The target was a Rad60/SUMO-like domain-containing protein from Aphis gossypii, or possibly one domain of it: MTEDKGEDATEYMNLKILGHDNSVTPFKIKKHALLIKCLKTYFKIIGLDRVSVIFSFDGHRIIKTDTPSSLEMKEGDVIEVFLRQIGG

The starting design was a 92-residue minibinder: SIAEEFIDKVAEELEKMGNIEDKIIGASERPSPSEPGVLEITLVIIVEFRDKENEEVKKEFALQFSFLAKDYEKAYEKFLKFLEKVKKEVPQ

Modelled complex:
Amino acid sequence: MTEDKGEDATEYMNLKILGHDNSVTPFKIKKHALLIKCLKTYFKIIGLDRVSVIFSFDGHRIIKTDTPSSLEMKEGDVIEVFLRQIGG
Amino acid sequence: SIAEEFIDKVAEELEKMGNIEDKIIGASERPSPSEPGVLEITLVIIVEFRDKENEEVKKEFALQFSFLAKDYEKAYEKFLKFLEKVKKEVPQ
């Protein structure tokens, strides 16, 4: 049902975050929204605070200017999370 | 998944509101820590509205809660009550 997407509807898409523990967290966000907003929401959902992590899509680290559109992400694409080791 | 279905229903209802600048909806599923064999869903909604008279002014609302999958309809009613509160604070 895409014939009349209209009014307030900016194109939204579904993404998934694959956690370092292999958990999967689905999100719905705008294609032009900054992915860092999605990542911040992810931390709220799983309860991780002050954990140093790296978010990656298709082998590339996600930076603060990336959006689903800028990375040419498609419906259902997966962002991977890796723990960043902190030296002692 | 139940989380994905709930996200879709919430998003559909939110689209009926005007002046939305942005919205992000995420949810996860996990085995309930309190009821064996039951899934627990944690939902986070962050929605931002533009002020009608000054588009540089924005109001943000957030809803975060967990619910058991078997309480799906009650969880949705909780979301609707959240929307009623938002509508009182965001002029049409």

The site combined a strand edge on the target, from Thr25 to Lys30, with a neighbouring helix carrying Lys37, Cys38, Lys40, Thr41, Lys44 and Ile45. The binder paired its first strand with that edge, laid its first helix over target Pro26 and Lys28, and turned its sheet toward the target helix. All structures and binding effects described here were inferred by computation, and none was observed experimentally. Each trial made replacements in the binder and was compared with the baseline, the best design up to that point.

The first trial was p.Glu15Tyr/p.Val44Tyr. Glu15, in the binder's first helix, only grazed target Asp8 and Tyr12, while Val44, in its second strand, rested against target Thr41, Lys44 and Ile45. The pair was predicted to weaken binding greatly, and no reliable placement of the binder emerged. A tyrosine at 44 may have crowded the target helix, although the two replacements could not be separated.

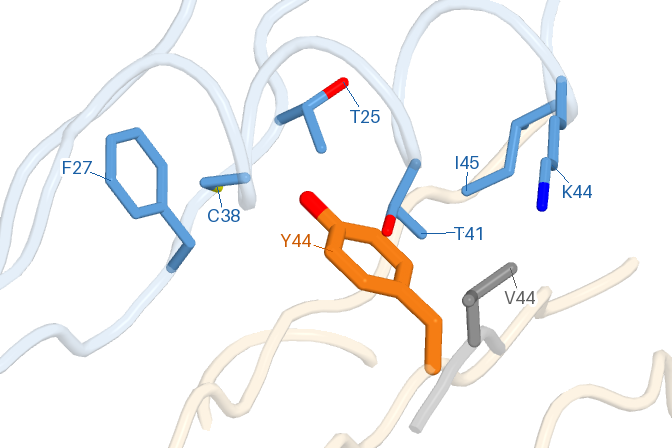
The p.Val44Tyr replacement near target Thr41, Lys44 and Ile45, with the old side chain gray, the new one orange and target residues blue. Dashes in these pictures mark polar contacts in a single prediction; a bond that most other predictions lack is treated as absent in the text.

Trial 2, p.Ile24Leu/p.Ile25Arg, altered the first strand. Ile24 packed against target Ile29, Lys37 and Thr41, and Ile25 shared a backbone hydrogen bond with target Lys28. The predicted hold was far looser, with no dependable pose. Both replacements removed β-branched residues, which favor strands, and arginine added positive charge near a lysine-rich surface. Either effect could have contributed.

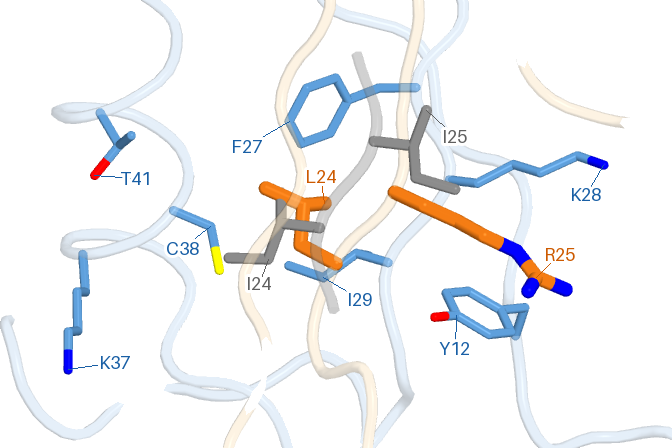
The p.Ile24Leu/p.Ile25Arg replacements with target Tyr12, Phe27, Lys28, Ile29 and Lys37.

Trial 3, p.Ile46Tyr, changed a second-strand residue that made only glancing contact with target Thr41 and Lys44. The modelled interaction lost much strength against the baseline, and the binder's position became uncertain. A light contact need not mean spare room, and the aromatic ring was possibly too large here.

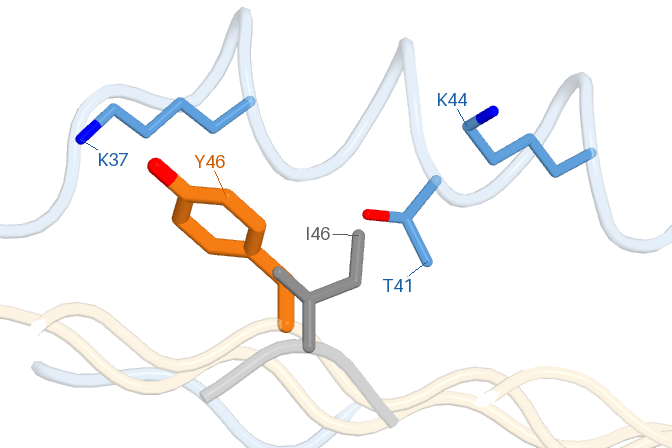
The p.Ile46Tyr replacement beside target Lys37, Thr41 and Lys44.

In trial 4, p.Asp8Tyr replaced a first-helix aspartate that formed a salt bridge with target Lys28. This was predicted to weaken binding severely, leaving no trustworthy arrangement of the complex. Tyrosine is bulky and uncharged, so lost charge pairing, crowding or both were plausible causes.

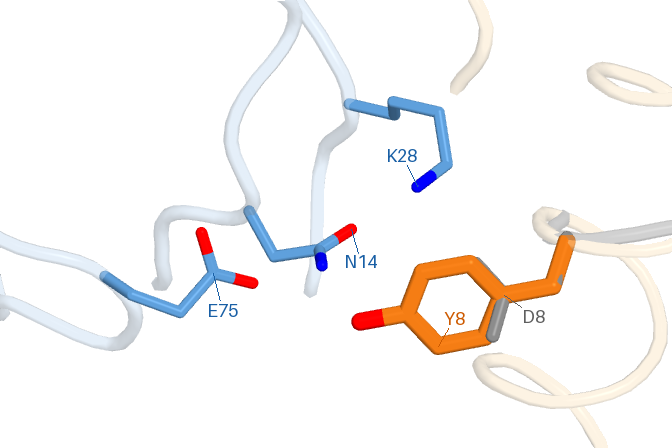
The p.Asp8Tyr variant, overlaid on the earlier design's pose, with target Asn14, Lys28 and Glu75.

Trial 5 combined p.Val44Gly/p.Ala62Glu. Val44 lay against target Thr41, Lys44 and Ile45, whereas Ala62, in the third strand, had no consistent partner. The computed hold was tighter, and this variant became the baseline. Glu62 formed salt bridges with target Lys40 and Lys44, while Gly44 only skimmed Thr41 and Ile45. Binder Ile24 traded target Thr41 for Phe27 and Cys38, and binder Ile20 gained a hydrogen bond involving the backbone with target Lys30. Charge pairing and a closer seating of the sheet could each have helped, but neither replacement was tested alone.

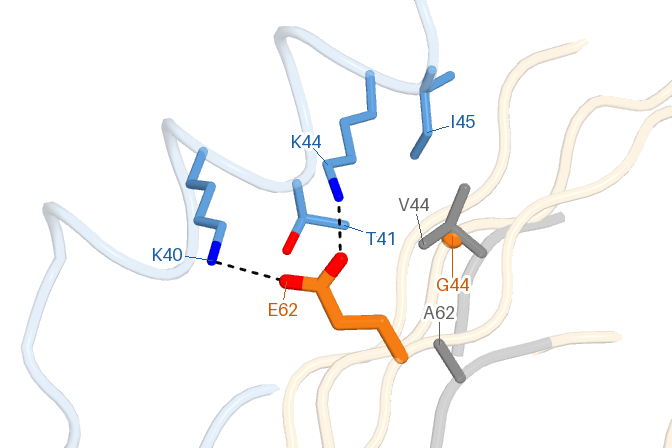
The p.Val44Gly/p.Ala62Glu replacements facing target Lys40, Thr41, Lys44 and Ile45.

Trial 6 was p.Asp8Glu/p.Asp22Ser. Asp8 paired with target Lys28, and Asp22, in the first strand, touched target Ala33 and formed a salt bridge with Lys37. The predicted interaction fell far below the baseline, with no convincing pose. Glutamate kept the charge at 8 but lengthened its reach, and serine removed the charge at 22. Which mattered more remained unresolved.

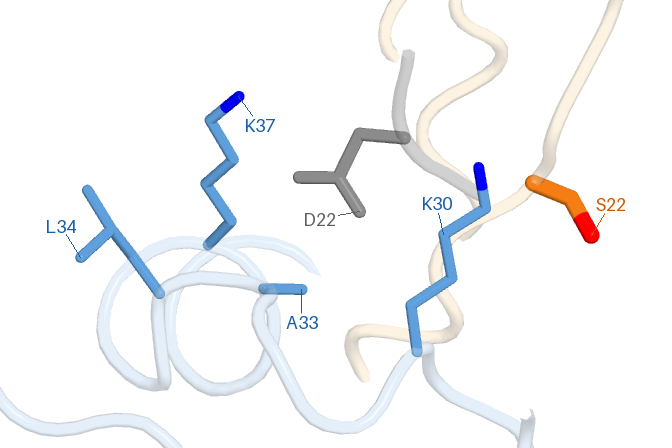
The p.Asp22Ser replacement, overlaid on the earlier design's pose, with target Lys30, Ala33, Leu34 and Lys37.

Trial 7 introduced p.Ile24Pro/p.Glu60Gln. Ile24 nestled among target Phe27, Ile29, Lys37 and Cys38, and Glu60, in the third strand, paired with target Lys40. Binding was predicted to weaken sharply. Pro24 retained only Phe27 and Cys38, and Gln60 merely brushed Thr41. Binder Glu62 also lost target Lys40, and binder Lys58 came near the like-charged target Lys37, although binder Glu15 gained a salt bridge to target Lys30. Proline lacks a backbone NH and may have distorted the strand, with the loss of charge pairing perhaps adding to the cost.

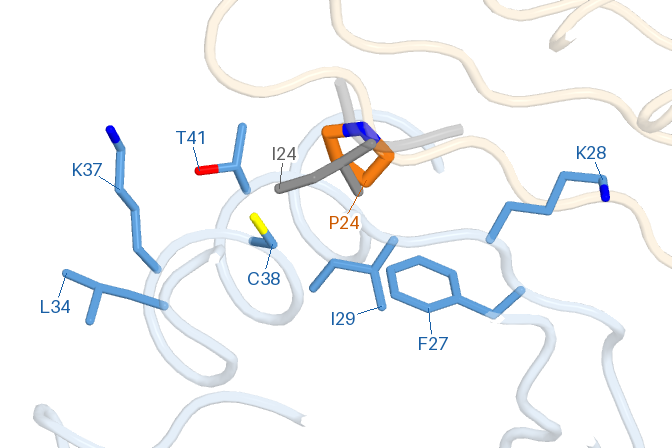
The p.Ile24Pro replacement among target Phe27, Ile29, Lys37 and Cys38.

Trial 8 was p.Glu21Ser/p.Ile24Arg. Glu21, in the first strand, made a hydrogen bond involving the backbone with target Lys30, and Ile24 occupied the same largely nonpolar pocket. The expected hold was much looser, and the binder found no well-defined position. Arginine probably suited neither the pocket nor the positive charge of Lys37, though the serine may have shared responsibility.

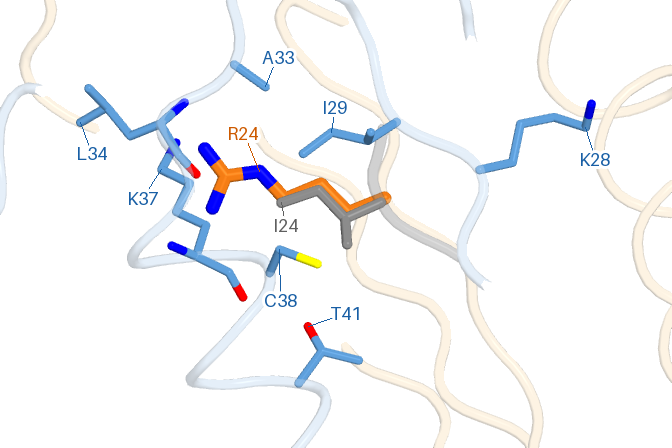
The p.Ile24Arg replacement, overlaid on the earlier design's pose, with target Ile29, Lys37, Cys38 and Thr41.

Trial 9, p.Ile24Val, shortened the side chain lying against target Phe27, Ile29, Lys37 and Cys38. The modelled interaction kept about the strength of the baseline, which stayed in place. Val24 reached all the same partners. Like isoleucine, valine is hydrophobic and β-branched, which probably preserved both packing and strand shape.

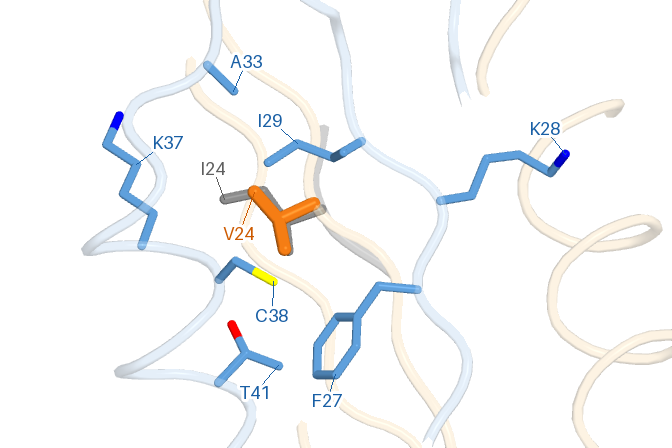
The p.Ile24Val replacement among target Phe27, Ile29, Lys37 and Cys38.

In trial 10, p.Asp22Leu replaced the aspartate that touched target Ala33 and paired with Lys37. It was predicted to weaken binding greatly, and no credible pose remained. Leucine could make neither a salt bridge nor a side-chain hydrogen bond, and its nonpolar bulk may have fitted poorly beside the target loop.

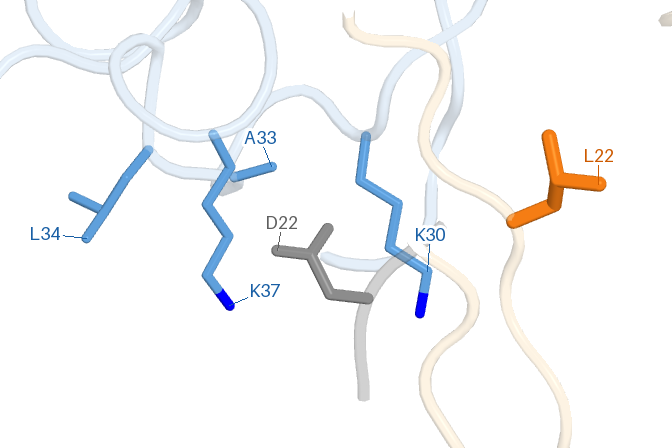
The p.Asp22Leu variant, overlaid on the earlier design's pose, with target Lys30, Ala33, Leu34 and Lys37.

Trial 11 combined p.Glu15Asp/p.Ile46Asn. By now Glu15 was hydrogen-bonded to target Tyr12, and Ile46 leaned on target Lys40. The predicted hold was tighter, so both replacements were carried forward. Asp15 kept the hydrogen bond and also packed against Tyr12, Asn46 just reached target Thr41, and binder Ile24 regained contact with Thr41. More compact side chains may have let the surfaces settle together, consistent with the earlier tyrosine variants at both positions, but the credit could not be divided.

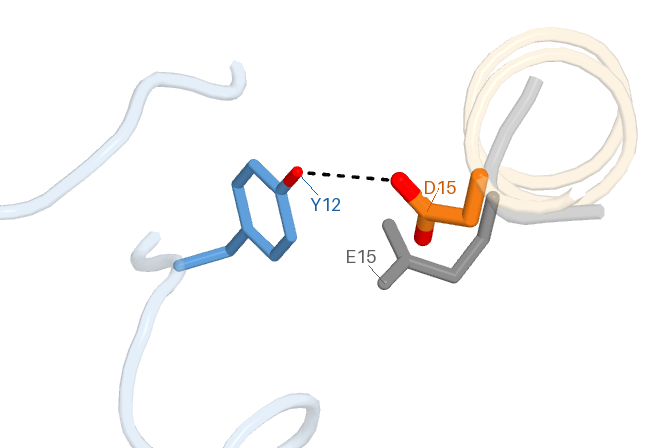
The p.Glu15Asp replacement next to target Tyr12.

Trial 12 was p.Ile7Met/p.Ala27Tyr. Ile7, in the first helix, covered target Pro26 and Lys28, and Ala27, in the first strand, made a backbone hydrogen bond with Pro26. The computed interaction lost a great deal of strength against the baseline. Tyr27 kept that bond and packed against Pro26, but Met7 and binder Glu4 both lost Pro26, and binder Asp15 lost its hydrogen bond to target Tyr12. The new ring may have displaced the binder's helix, or methionine may simply have fitted less well.

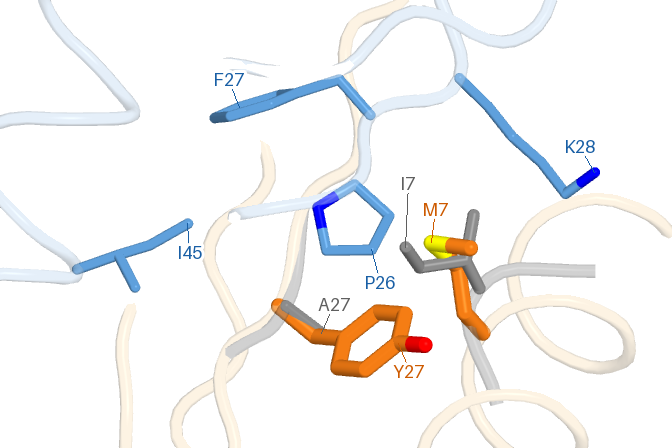
The p.Ile7Met/p.Ala27Tyr replacements around target Pro26, Phe27 and Lys28.

Trial 13, p.Lys23Ala, trimmed a first-strand lysine that lay against target Tyr12 and hydrogen-bonded to it. This was predicted to strengthen binding, and the variant became the baseline. Ala23 packed against target Tyr12 and Lys30 and made a backbone hydrogen bond with Lys30, extending the strand pairing. Binder Asp15 gained a salt bridge to Lys30, while binder Ala11 and Asp22 picked up target Tyr12 and Ala33, respectively. Removing a long, positive side chain probably let the target's own lysine approach.

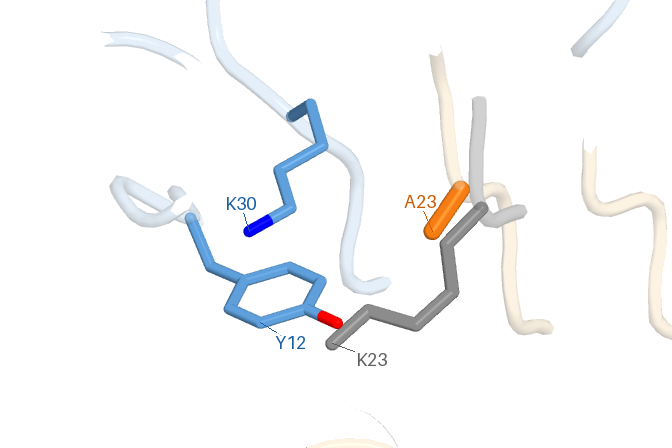
The p.Lys23Ala replacement with target Tyr12 and Lys30.

Trial 14 was p.Leu14Lys/p.Glu62Asp. Leu14, in the first helix, scarcely met target Tyr12, and Glu62 bridged target Lys40 and Lys44. The modelled hold was looser. Lys14 remained marginal, and Asp62 paired only with Lys44, presumably because it was shorter. Binder Ala11 lost target Tyr12, and the salt bridge from Asp15 and backbone bond from Ala23 to target Lys30 also disappeared. The added positive charge at 14 might have contributed to those losses.

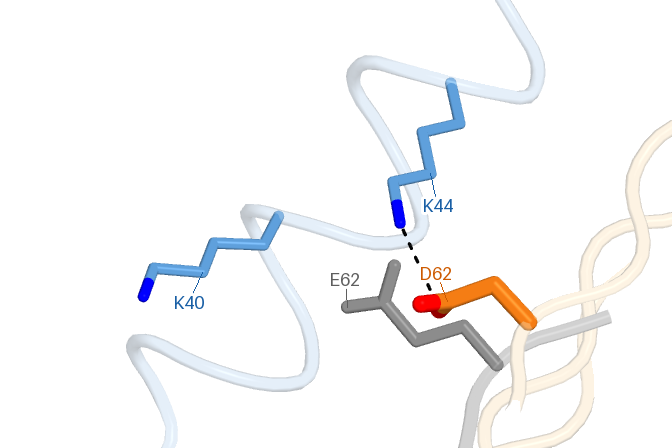
The p.Glu62Asp replacement facing target Lys40 and Lys44.

Trial 15 tested p.Glu60Gln alone, in a baseline where Glu60 only grazed target Lys40. The predicted interaction roughly matched the baseline, which was retained. Gln60 had no lasting contact, so this charge appeared dispensable. That pointed toward proline as the main problem in trial 7, although the background had since changed.

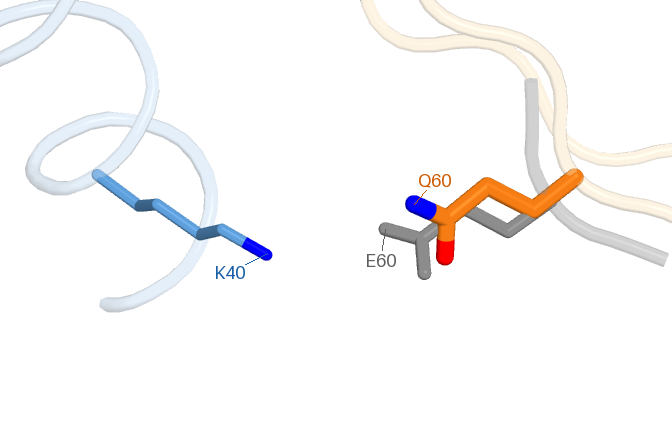
The p.Glu60Gln replacement near target Lys40.

Trial 16 was p.Asp22Thr. Asp22 now packed against target Ala33 and hydrogen-bonded to its backbone, without the earlier salt bridge to Lys37. The replacement was predicted to leave binding about as it was, and was not kept. Thr22 lightly touched target Lys30, His32 and Ala33, while binder Glu60 gained a salt bridge to Lys37. Position 22 therefore did not always need a charge, perhaps because this baseline relied on it less than the one that received serine and leucine.

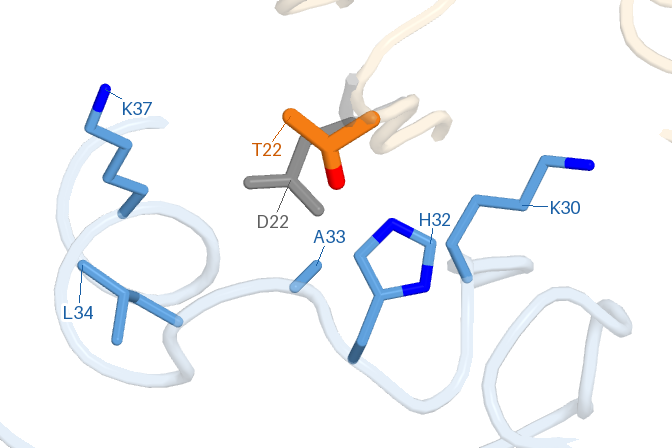
The p.Asp22Thr replacement with target Lys30, His32, Ala33 and Lys37.

Trial 17 combined p.Glu4Asp/p.Ser28Met. Glu4, in the first helix, rested on target Pro26, and Ser28, in the first strand, lay just within reach of target Thr25 and Ile45. The expected hold was neither clearly tighter nor looser, so the baseline stood. Asp4 kept Pro26, and Met28 packed against target Ile45 and Ile46. The contacts did not explain why this extra packing brought no gain.

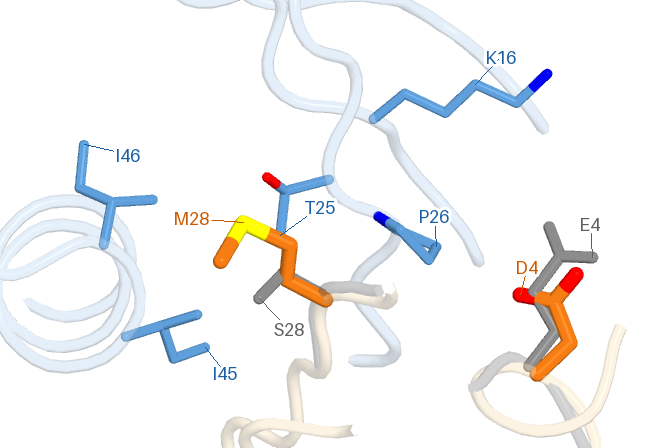
The p.Glu4Asp/p.Ser28Met replacements with target Lys16, Pro26, Ile45 and Ile46.

The best design overall came from trial 13 and carried p.Glu15Asp/p.Lys23Ala/p.Val44Gly/p.Ile46Asn/p.Ala62Glu. It was predicted to bind far better than the starting design, through a confidently modelled interface.

Its sequence was: SIAEEFIDKVAEELDKMGNIEDAIIGASERPSPSEPGVLEITLGINVEFRDKENEEVKKEFELQFSFLAKDYEKAYEKFLKFLEKVKKEVPQ

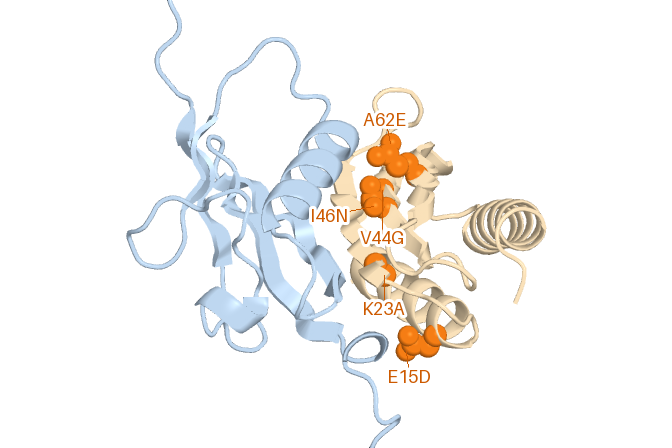
The final complex, with the target pale blue, the binder pale orange and side chains that differ from the start as orange spheres.

The predictions favored a binder whose strand paired with target Pro26, Lys28 and Lys30 through the backbones of binder positions 27, 25 and 23. Small alanine suited 23, and a β-branched hydrophobic residue, isoleucine or valine, suited the pocket at 24. Binder Ile7 and Ala11 covered the target strand, and binder Thr42 rested against target Ile45.

Around this core, the predictions favored acidic side chains facing the target's lysines: Asp8 for Lys28, Asp15 for Lys30, Glu48 for Lys37, and the longer Glu62 for Lys40 and Lys44. Aspartate or threonine served at 22, and the best design had compact residues at 44 and 46. The features to avoid were tyrosine at 8 or 46 and leucine at 22. On the less certain evidence of paired replacements, they also included tyrosine at 15, 27 or 44, proline at 24, and added positive charge facing this already basic surface.